Side-chain swaps in an antibody against a Staphylococcaceae globin

The target was a globin from Staphylococcaceae: MTSPYEAIGQEKLYAVIDRFYDYVKADDRINHLFPAELNETARKQKQFLTQFLGGPSLYTEEHGHPMLRMRHLPFQITPAARDAWLENMHRALDDFEIDEPVKNYIFERLSLTATHMVNTE

The starting antibody Fv, numbered sequentially along each chain, was: VH: EVQLVQSGAEVKKPGESLKISCKGSGYTNDRYLVGWVRQMPGKGLEWMGIIFFSWLSTRYSPSFQGQVTISADKSITTAYLQWSSLKASDTAMYYCARRPLISDDQWKFLWGQGTLVTVSS VL: DIVMTQTPLSSPVTLGQPASISCRSSQSLVDEDITTLLSWLQQRPGQPPRLLIYEVSKRDSGVPDRFSGSGAGTDFTLKISRVEAEDVGVYYCMQSKEYPHTFGGGTKVEIK

Here is the predicted structure of the unmutated complex.
Amino acid sequence: MTSPYEAIGQEKLYAVIDRFYDYVKADDRINHLFPAELNETARKQKQFLTQFLGGPSLYTEEHGHPMLRMRHLPFQITPAARDAWLENMHRALDDFEIDEPVKNYIFERLSLTATHMVNTE
Amino acid sequence: EVQLVQSGAEVKKPGESLKISCKGSGYTNDRYLVGWVRQMPGKGLEWMGIIFFSWLSTRYSPSFQGQVTISADKSITTAYLQWSSLKASDTAMYYCARRPLISDDQWKFLWGQGTLVTVSS
Amino acid sequence: DIVMTQTPLSSPVTLGQPASISCRSSQSLVDEDITTLLSWLQQRPGQPPRLLIYEVSKRDSGVPDRFSGSGAGTDFTLKISRVEAEDVGVYYCMQSKEYPHTFGGGTKVEIK
């Protein structure tokens, strides 16, 4: 079966992630959780999302097991931050020509993961 | 508050077509999915399929693929379940259920009241 | 498809006594090593399903604390510490880890 990664392709996935961080940088609801320069953040996100969607294990090979909840413990991840993160990702996905079932799958998987990261009221 | 209201009970004969509806209210965005669940008389619950509202796409359970059509009208926040030719074995209670994708409650399905469909000669 | 197996099929219980319902999945319900996508629903006679428990053990708003969920991986349990008359109905486990989502076969709780 074709993985979501194979369906979107590396080029489009990376373009979506770059667009997403353009939106995040401009979004005061969430940009305080990120460094001023987003190059390394985007590179890690590309590795993670490649692996998350069934592509090569790029993130684990360089950084070890993602352990997402543990890595977010030092940060105040509010419901508002999660909502902003997801809305910016939705907007980024919407900007590109991607089959609707693939966009919906990607967004649903990310929505489940992002909601689990909330740790502050 | 979010509510789901289903269309009324139906009495049909084999071979007739039918389209039942699930209208939602109280939504602030289209980042959600709606699914349809069948409960045959005296039996358990079974998912028939889902429809994502953001980028309209459907995903059927294998045993229902080609047996029903799931669709939606975003302008009136309504999902539909449709048969082109009813069988006596389609006699059942049909529930719709909604799951938000940007919410604290995103693992939680909200259920409609049910639509009883009776198919008999 | 993930097969969900519930036991028992029927659980007649004396009013005020505990009830325990088991659910086993054919594969792990742990998603991305982050969360476990197992829910419990209650269906009272003549009513639609109602969410009781999500993420194995989290009670939905308004669900009495006599309902508790536990388990891990593939084995899950719903407990009612003291069954009341209003608890009569059918209880379902449901996995939402993959499509199609699937239910257990249901457990009828009734007062004997």

All structures, and the effect of every swap, came from computational predictions rather than measurements.

The first variant carried light-chain E32F in CDR-L1, where Glu32 lay against target Phe52 and formed a salt bridge with target Arg109. The modelled interface improved, and this became the running best. Phe32 gave up the salt bridge but reached both Phe48 and Phe52 of the target, suggesting that this aromatic patch suited a ring better than a charge.

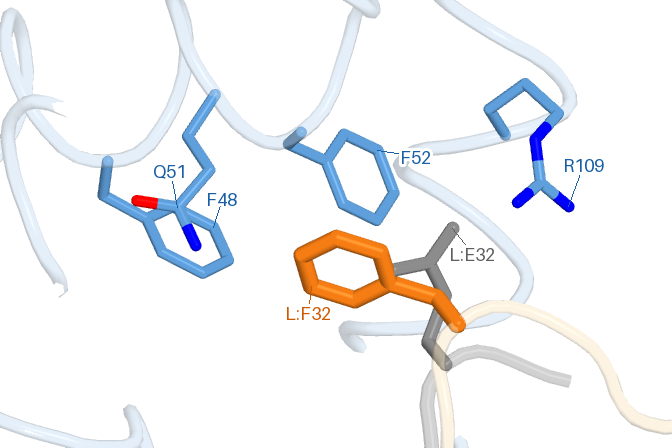
Light-chain E32F, with the old side chain in gray, the new one in orange, and target Phe48, Gln51, Phe52 and Arg109 in blue. Only one of the repeated predictions is pictured each time, with dashes for its possible hydrogen bonds; some don't hold up in repeat predictions, and the text doesn't count them.

Next came heavy-chain D104E + light-chain I34L + light-chain Y99T. Asp104 had paired with target Arg82, Ile34 had touched target Thr113 and His116, and Tyr99 had hydrogen-bonded to target Glu108. The combination was computed to be strongly unfavorable. Thr99 kept its bond, but the longer Glu104 lost the salt bridge and Leu34 made no consistent contact. No single swap could be blamed.

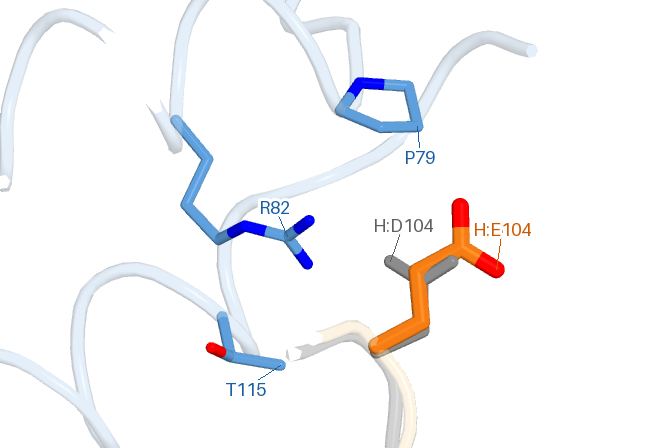
Heavy-chain D104E beside target Pro79, Arg82 and Thr115.

Heavy-chain Q106A shortened a CDR-H3 glutamine that hydrogen-bonded to target Ser111 and Thr115 and touched target Leu112. The swap was computed to be favorable and was kept. Ala106 only grazed those residues, but heavy-chain Leu101 now met target Ser111, while light-chain Phe32 and Ile34 reached target Gln51 and Leu68, respectively. Removing bulk may have let the neighboring residues settle closer.

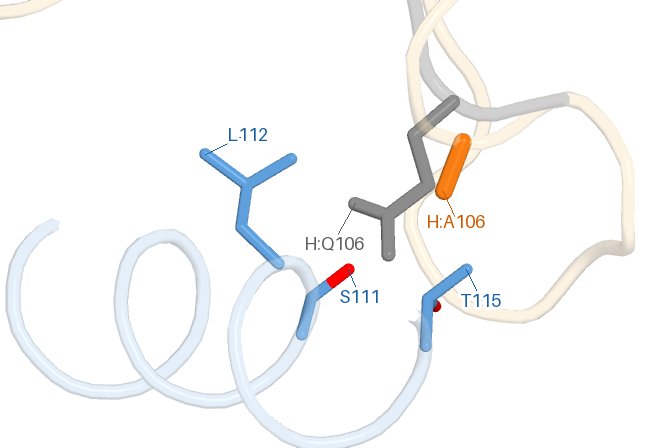
Heavy-chain Q106A beside target Ser111, Leu112 and Thr115.

Heavy-chain W55Q replaced a CDR-H2 tryptophan nestled among target His90, Leu93, Asp94, Glu100, Lys103, Asn104 and Phe107, with hydrogen bonds to Asp94 and, through its backbone, Asn104. The modelled interface deteriorated sharply, and the antibody could no longer be placed reliably. Glutamine probably could not fill the space between helices that the broad indole ring had occupied.

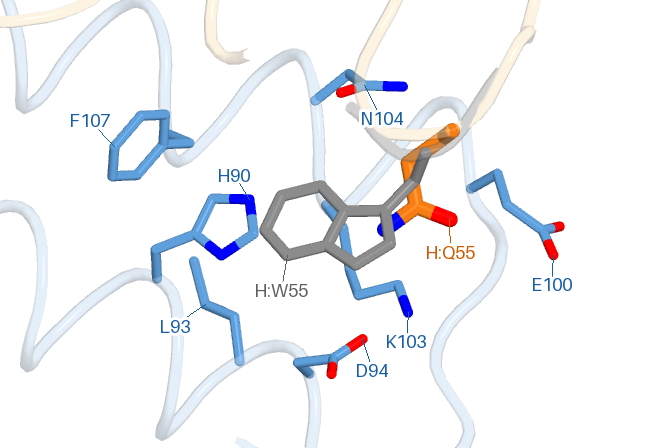
Heavy-chain W55Q, laid onto the earlier pose, with target His90, Leu93, Asp94, Glu100, Lys103, Asn104 and Phe107.

In CDR-L3, light-chain Y99I exchanged the tyrosine that touched and hydrogen-bonded to target Glu108. The swap was computed to be roughly neutral and was not kept. Ile99 still rested against Glu108 without the bond, which therefore seemed to contribute little.

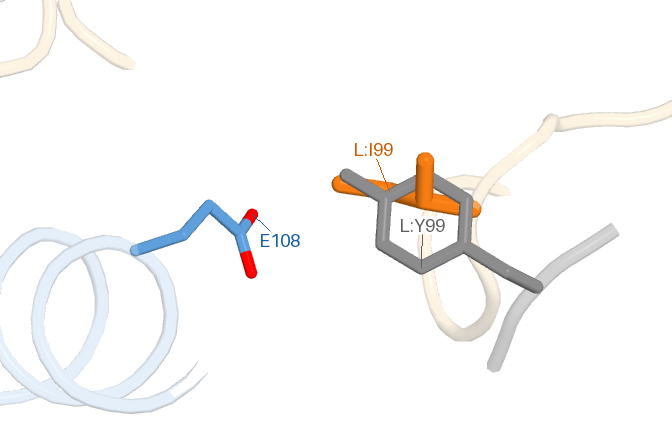
Light-chain Y99I beside target Glu108.

Another variant combined heavy-chain S57Y + heavy-chain L101K + light-chain D31M. Ser57 had touched target Glu100 and Pro101 and bonded to target Asn104, Leu101 had lain along target Phe107, Glu108 and Ser111, and Asp31 had only brushed target Arg109. The set was computed to be highly unfavorable, leaving no dependable pose. Crowding at position 57 or burial of a charge at 101 was plausible, but the effects could not be separated.

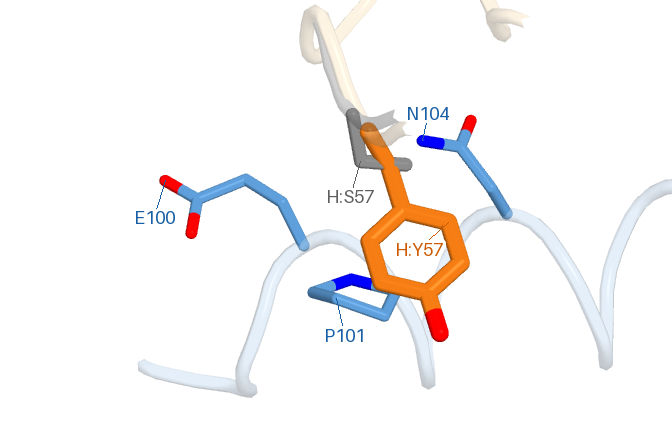
Heavy-chain S57Y, laid onto the earlier pose, with target Glu100, Pro101 and Asn104.

Heavy-chain L56R altered a CDR-H2 leucine that merely skimmed target Glu100 and Asn104. The modelled interface deteriorated greatly. Arg56 found no lasting partner, while its neighbor Trp55 lost its contact with target Glu100 and its backbone bond to target Asn104, and Ser57 left target Pro101. The leucine may have helped hold this loop in shape.

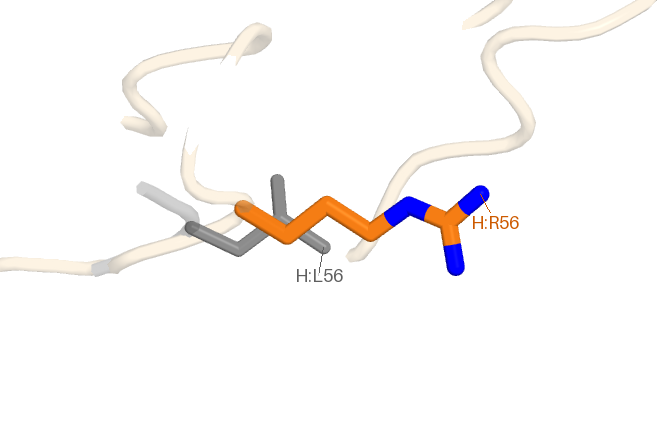
Heavy-chain L56R, with no target residue near enough to draw.

In the same loop, heavy-chain S54Y enlarged a serine that sat against target His90 and hydrogen-bonded to it. This was computed to be very unfavorable. No trustworthy pose emerged, so the reason was uncertain, but a tyrosine ring may have been too large for the site.

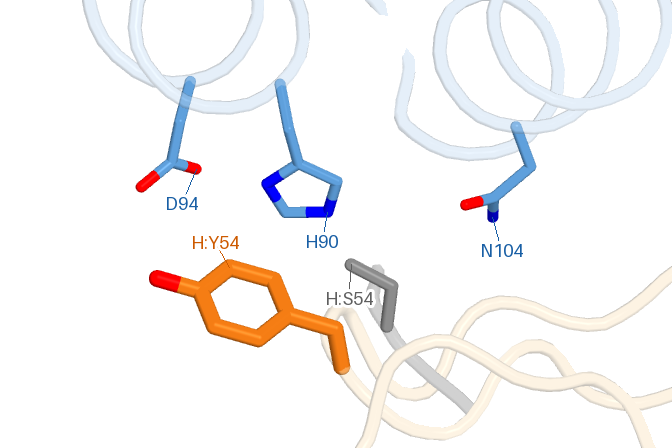
Heavy-chain S54Y beside target His90, Asp94 and Asn104.

Heavy-chain R59G removed a CDR-H2 side chain that hardly reached target Tyr105. The modelled interface deteriorated severely. Gly59 made no stable contact, heavy-chain Arg31 lost its bond to target His90 and its contact with target Phe107, and heavy-chain Phe52 left target Glu108. These indirect losses suggested that flexible glycine had loosened the support for nearby loops.

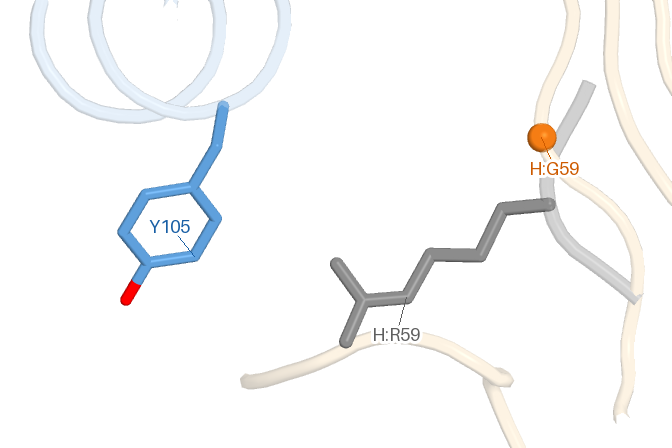
Heavy-chain R59G beside target Tyr105.

The next variant joined heavy-chain W55L + heavy-chain L101Y + light-chain K97D. Trp55 and Leu101 both bordered target Phe107, whereas Lys97 in CDR-L3 had no regular target partner. Together the swaps were computed to be strongly unfavorable, and the pose became uncertain. Loss of the tryptophan was a likely contributor, given W55Q, though the other swaps may have added to it.

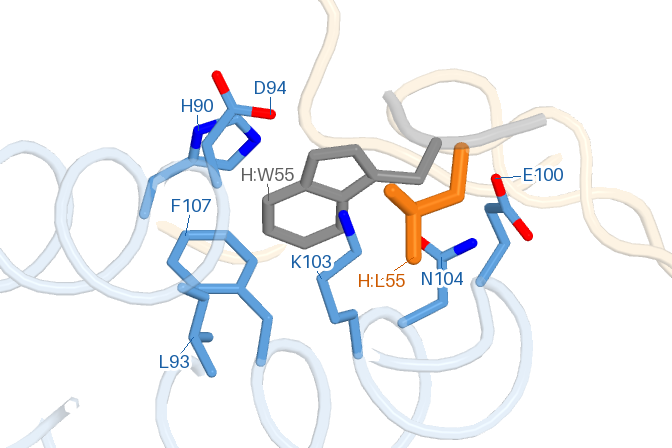
Heavy-chain W55L, laid onto the earlier pose, with target His90, Leu93, Asp94, Glu100, Lys103, Asn104 and Phe107.

Heavy-chain F52Y + heavy-chain W107S + light-chain S96W spanned CDR-H2, CDR-H3 and CDR-L3. Phe52 had touched target Asn104 and Glu108, Trp107 had covered target Leu112 and Thr115, and Ser96 had lacked a consistent contact. The modelled interface improved, making this the running best. Tyr52 added a hydrogen bond to target Glu108, and Trp96 met target Leu112 as Ser107 largely withdrew, so one tryptophan apparently stood in for the other. Light-chain Thr35 and Glu55 gained interactions with target His116, while light-chain Tyr99 and Phe32 lost target Glu108 and Gln51, respectively. The credit belonged to the set as a whole.

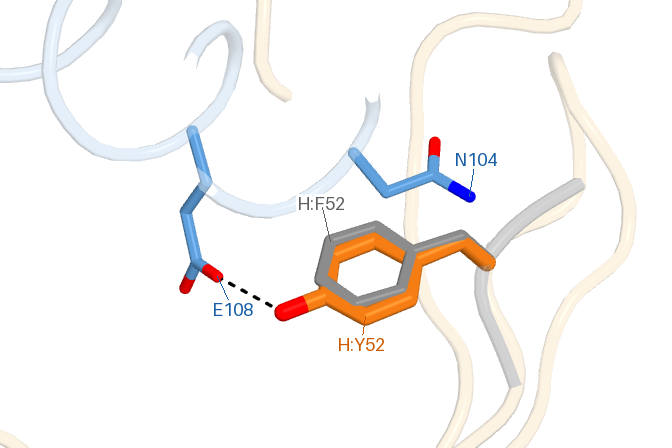
Heavy-chain F52Y beside target Asn104 and Glu108.

Heavy-chain R99S replaced the CDR-H3 arginine that lay against target Glu108 in a salt bridge. The swap was computed to be highly unfavorable. Ser99 did not engage the target, and heavy-chain Ser103 lost its backbone bond to target Arg82. The arginine probably both balanced the acid's charge and steadied the loop.

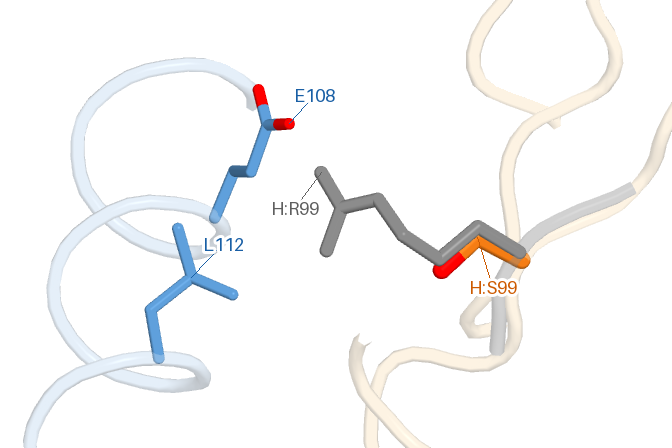
Heavy-chain R99S beside target Glu108 and Leu112.

Further along CDR-H3, heavy-chain S103Q lengthened the serine whose backbone bonded to target Arg82. The modelled interface deteriorated. Gln103 only brushed target Arg82, Asp83 and Thr115, and heavy-chain Tyr52 moved its hydrogen bond from target Glu108 to target His90, which lost its bond with heavy-chain Arg31. The larger side chain may have nudged the heavy chain out of position.

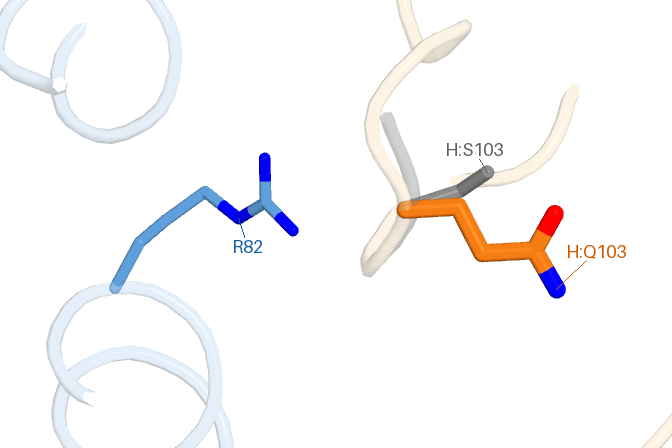
Heavy-chain S103Q beside target Arg82.

Light-chain T35N changed a CDR-L1 threonine that touched and hydrogen-bonded to target His116. The modelled interface fared about the same, and the running best stood. Asn35 preserved both interactions, although light-chain Glu55 lost its hold on that histidine. Either small polar residue seemed adequate.

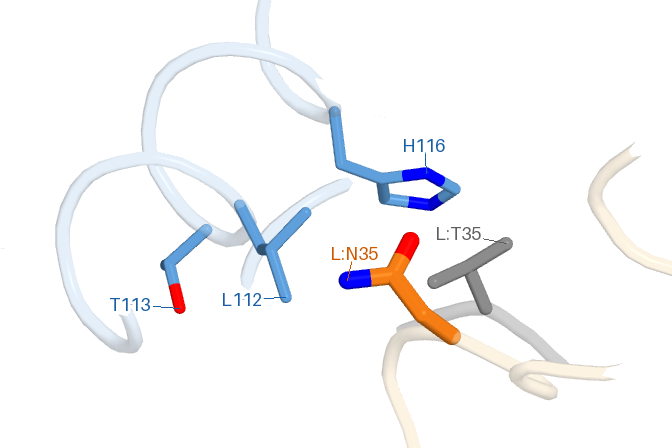
Light-chain T35N beside target Leu112, Thr113 and His116.

Light-chain I34E put an acid where isoleucine had touched target Leu68, Thr113 and His116 and made a backbone bond to target Arg69. It was computed to be about neutral and was not adopted. Glu34 only skimmed target His65 and Arg69, but light-chain Asp33 shifted from target His65 to His116, perhaps compensating.

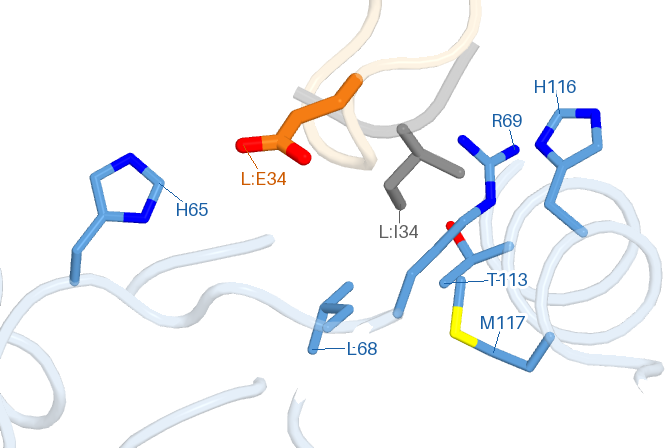
Light-chain I34E beside target His65, Leu68, Arg69, Thr113, His116 and Met117.

Light-chain I34V trimmed the same isoleucine, with the same contacts, by one carbon. The modelled interface neither improved nor deteriorated appreciably, so Ile34 stayed. Val34 retained only target His116, again suggesting that the other contacts here were dispensable.

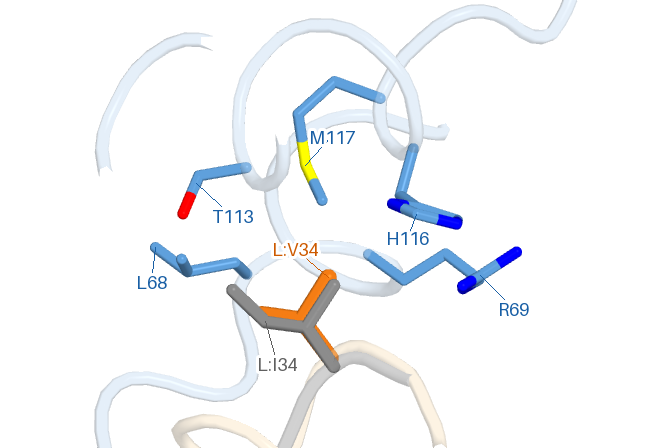
Light-chain I34V beside target Leu68, Arg69, Thr113, His116 and Met117.

Heavy-chain L101N placed a polar amide where the CDR-H3 leucine had lain along target Phe107, Glu108 and Ser111. The modelled interface deteriorated sharply. Asn101 kept the Phe107 contact and the backbone bond to Ser111 but lost the remaining packing, and heavy-chain Tyr52 left target Glu108 for His90. Leucine's larger nonpolar surface probably fitted this helix face better.

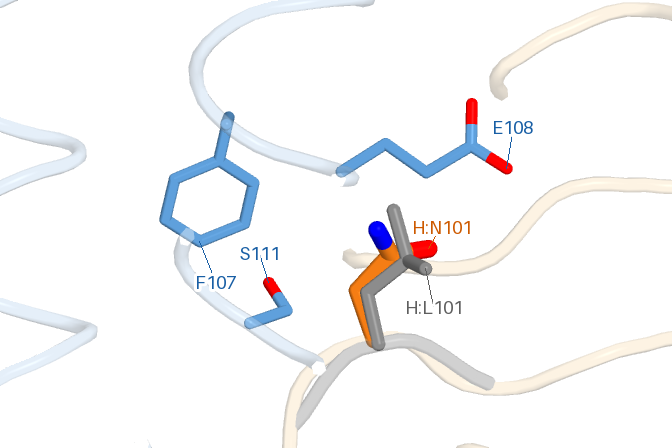
Heavy-chain L101N beside target Phe107, Glu108 and Ser111.

The best design overall carried heavy-chain F52Y + Q106A + W107S and light-chain E32F + S96W. Its interface was modelled with confidence and computed to be far more favorable than that of the starting antibody.

Its sequence was: VH: EVQLVQSGAEVKKPGESLKISCKGSGYTNDRYLVGWVRQMPGKGLEWMGIIYFSWLSTRYSPSFQGQVTISADKSITTAYLQWSSLKASDTAMYYCARRPLISDDASKFLWGQGTLVTVSS VL: DIVMTQTPLSSPVTLGQPASISCRSSQSLVDFDITTLLSWLQQRPGQPPRLLIYEVSKRDSGVPDRFSGSGAGTDFTLKISRVEAEDVGVYYCMQWKEYPHTFGGGTKVEIK

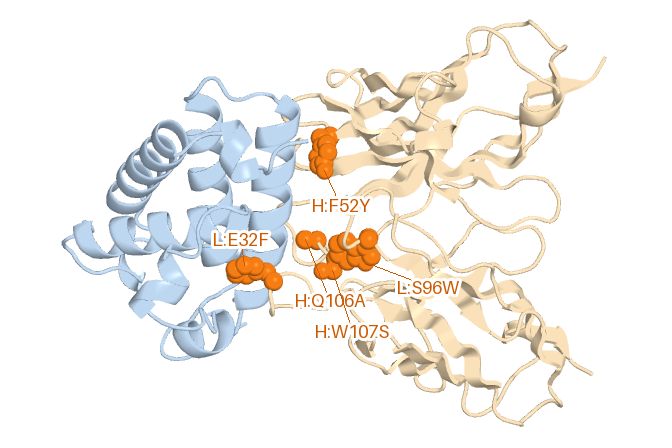
The final complex, with the target in pale blue, the binder in pale orange and the side chains that differ from the start as orange spheres.

Against this globin, the predictions favored a heavy chain anchored around target Phe107 and Glu108. That meant a large aromatic Trp55 between the helices, a nonpolar Leu101 along the helix face and a positive Arg99 opposite the glutamate. Small side chains were preferred at heavy-chain positions 54, 103 and 106, and the best design retained the salt bridge from heavy-chain Asp104 to target Arg82. On the light chain, the predictions favored an aromatic residue at position 32 against target Phe48 and Phe52. Light-chain Trp96 over target Leu112 was supported only in combination with heavy-chain Tyr52 and Ser107.

Light-chain positions 34, 35 and 99 tolerated the single swaps tried. The predictions argued against replacing the heavy-chain anchors with smaller polar residues, enlarging heavy-chain Ser54 or Ser103, or treating heavy-chain Leu56 and Arg59 as free to change simply because they made so little contact with the target.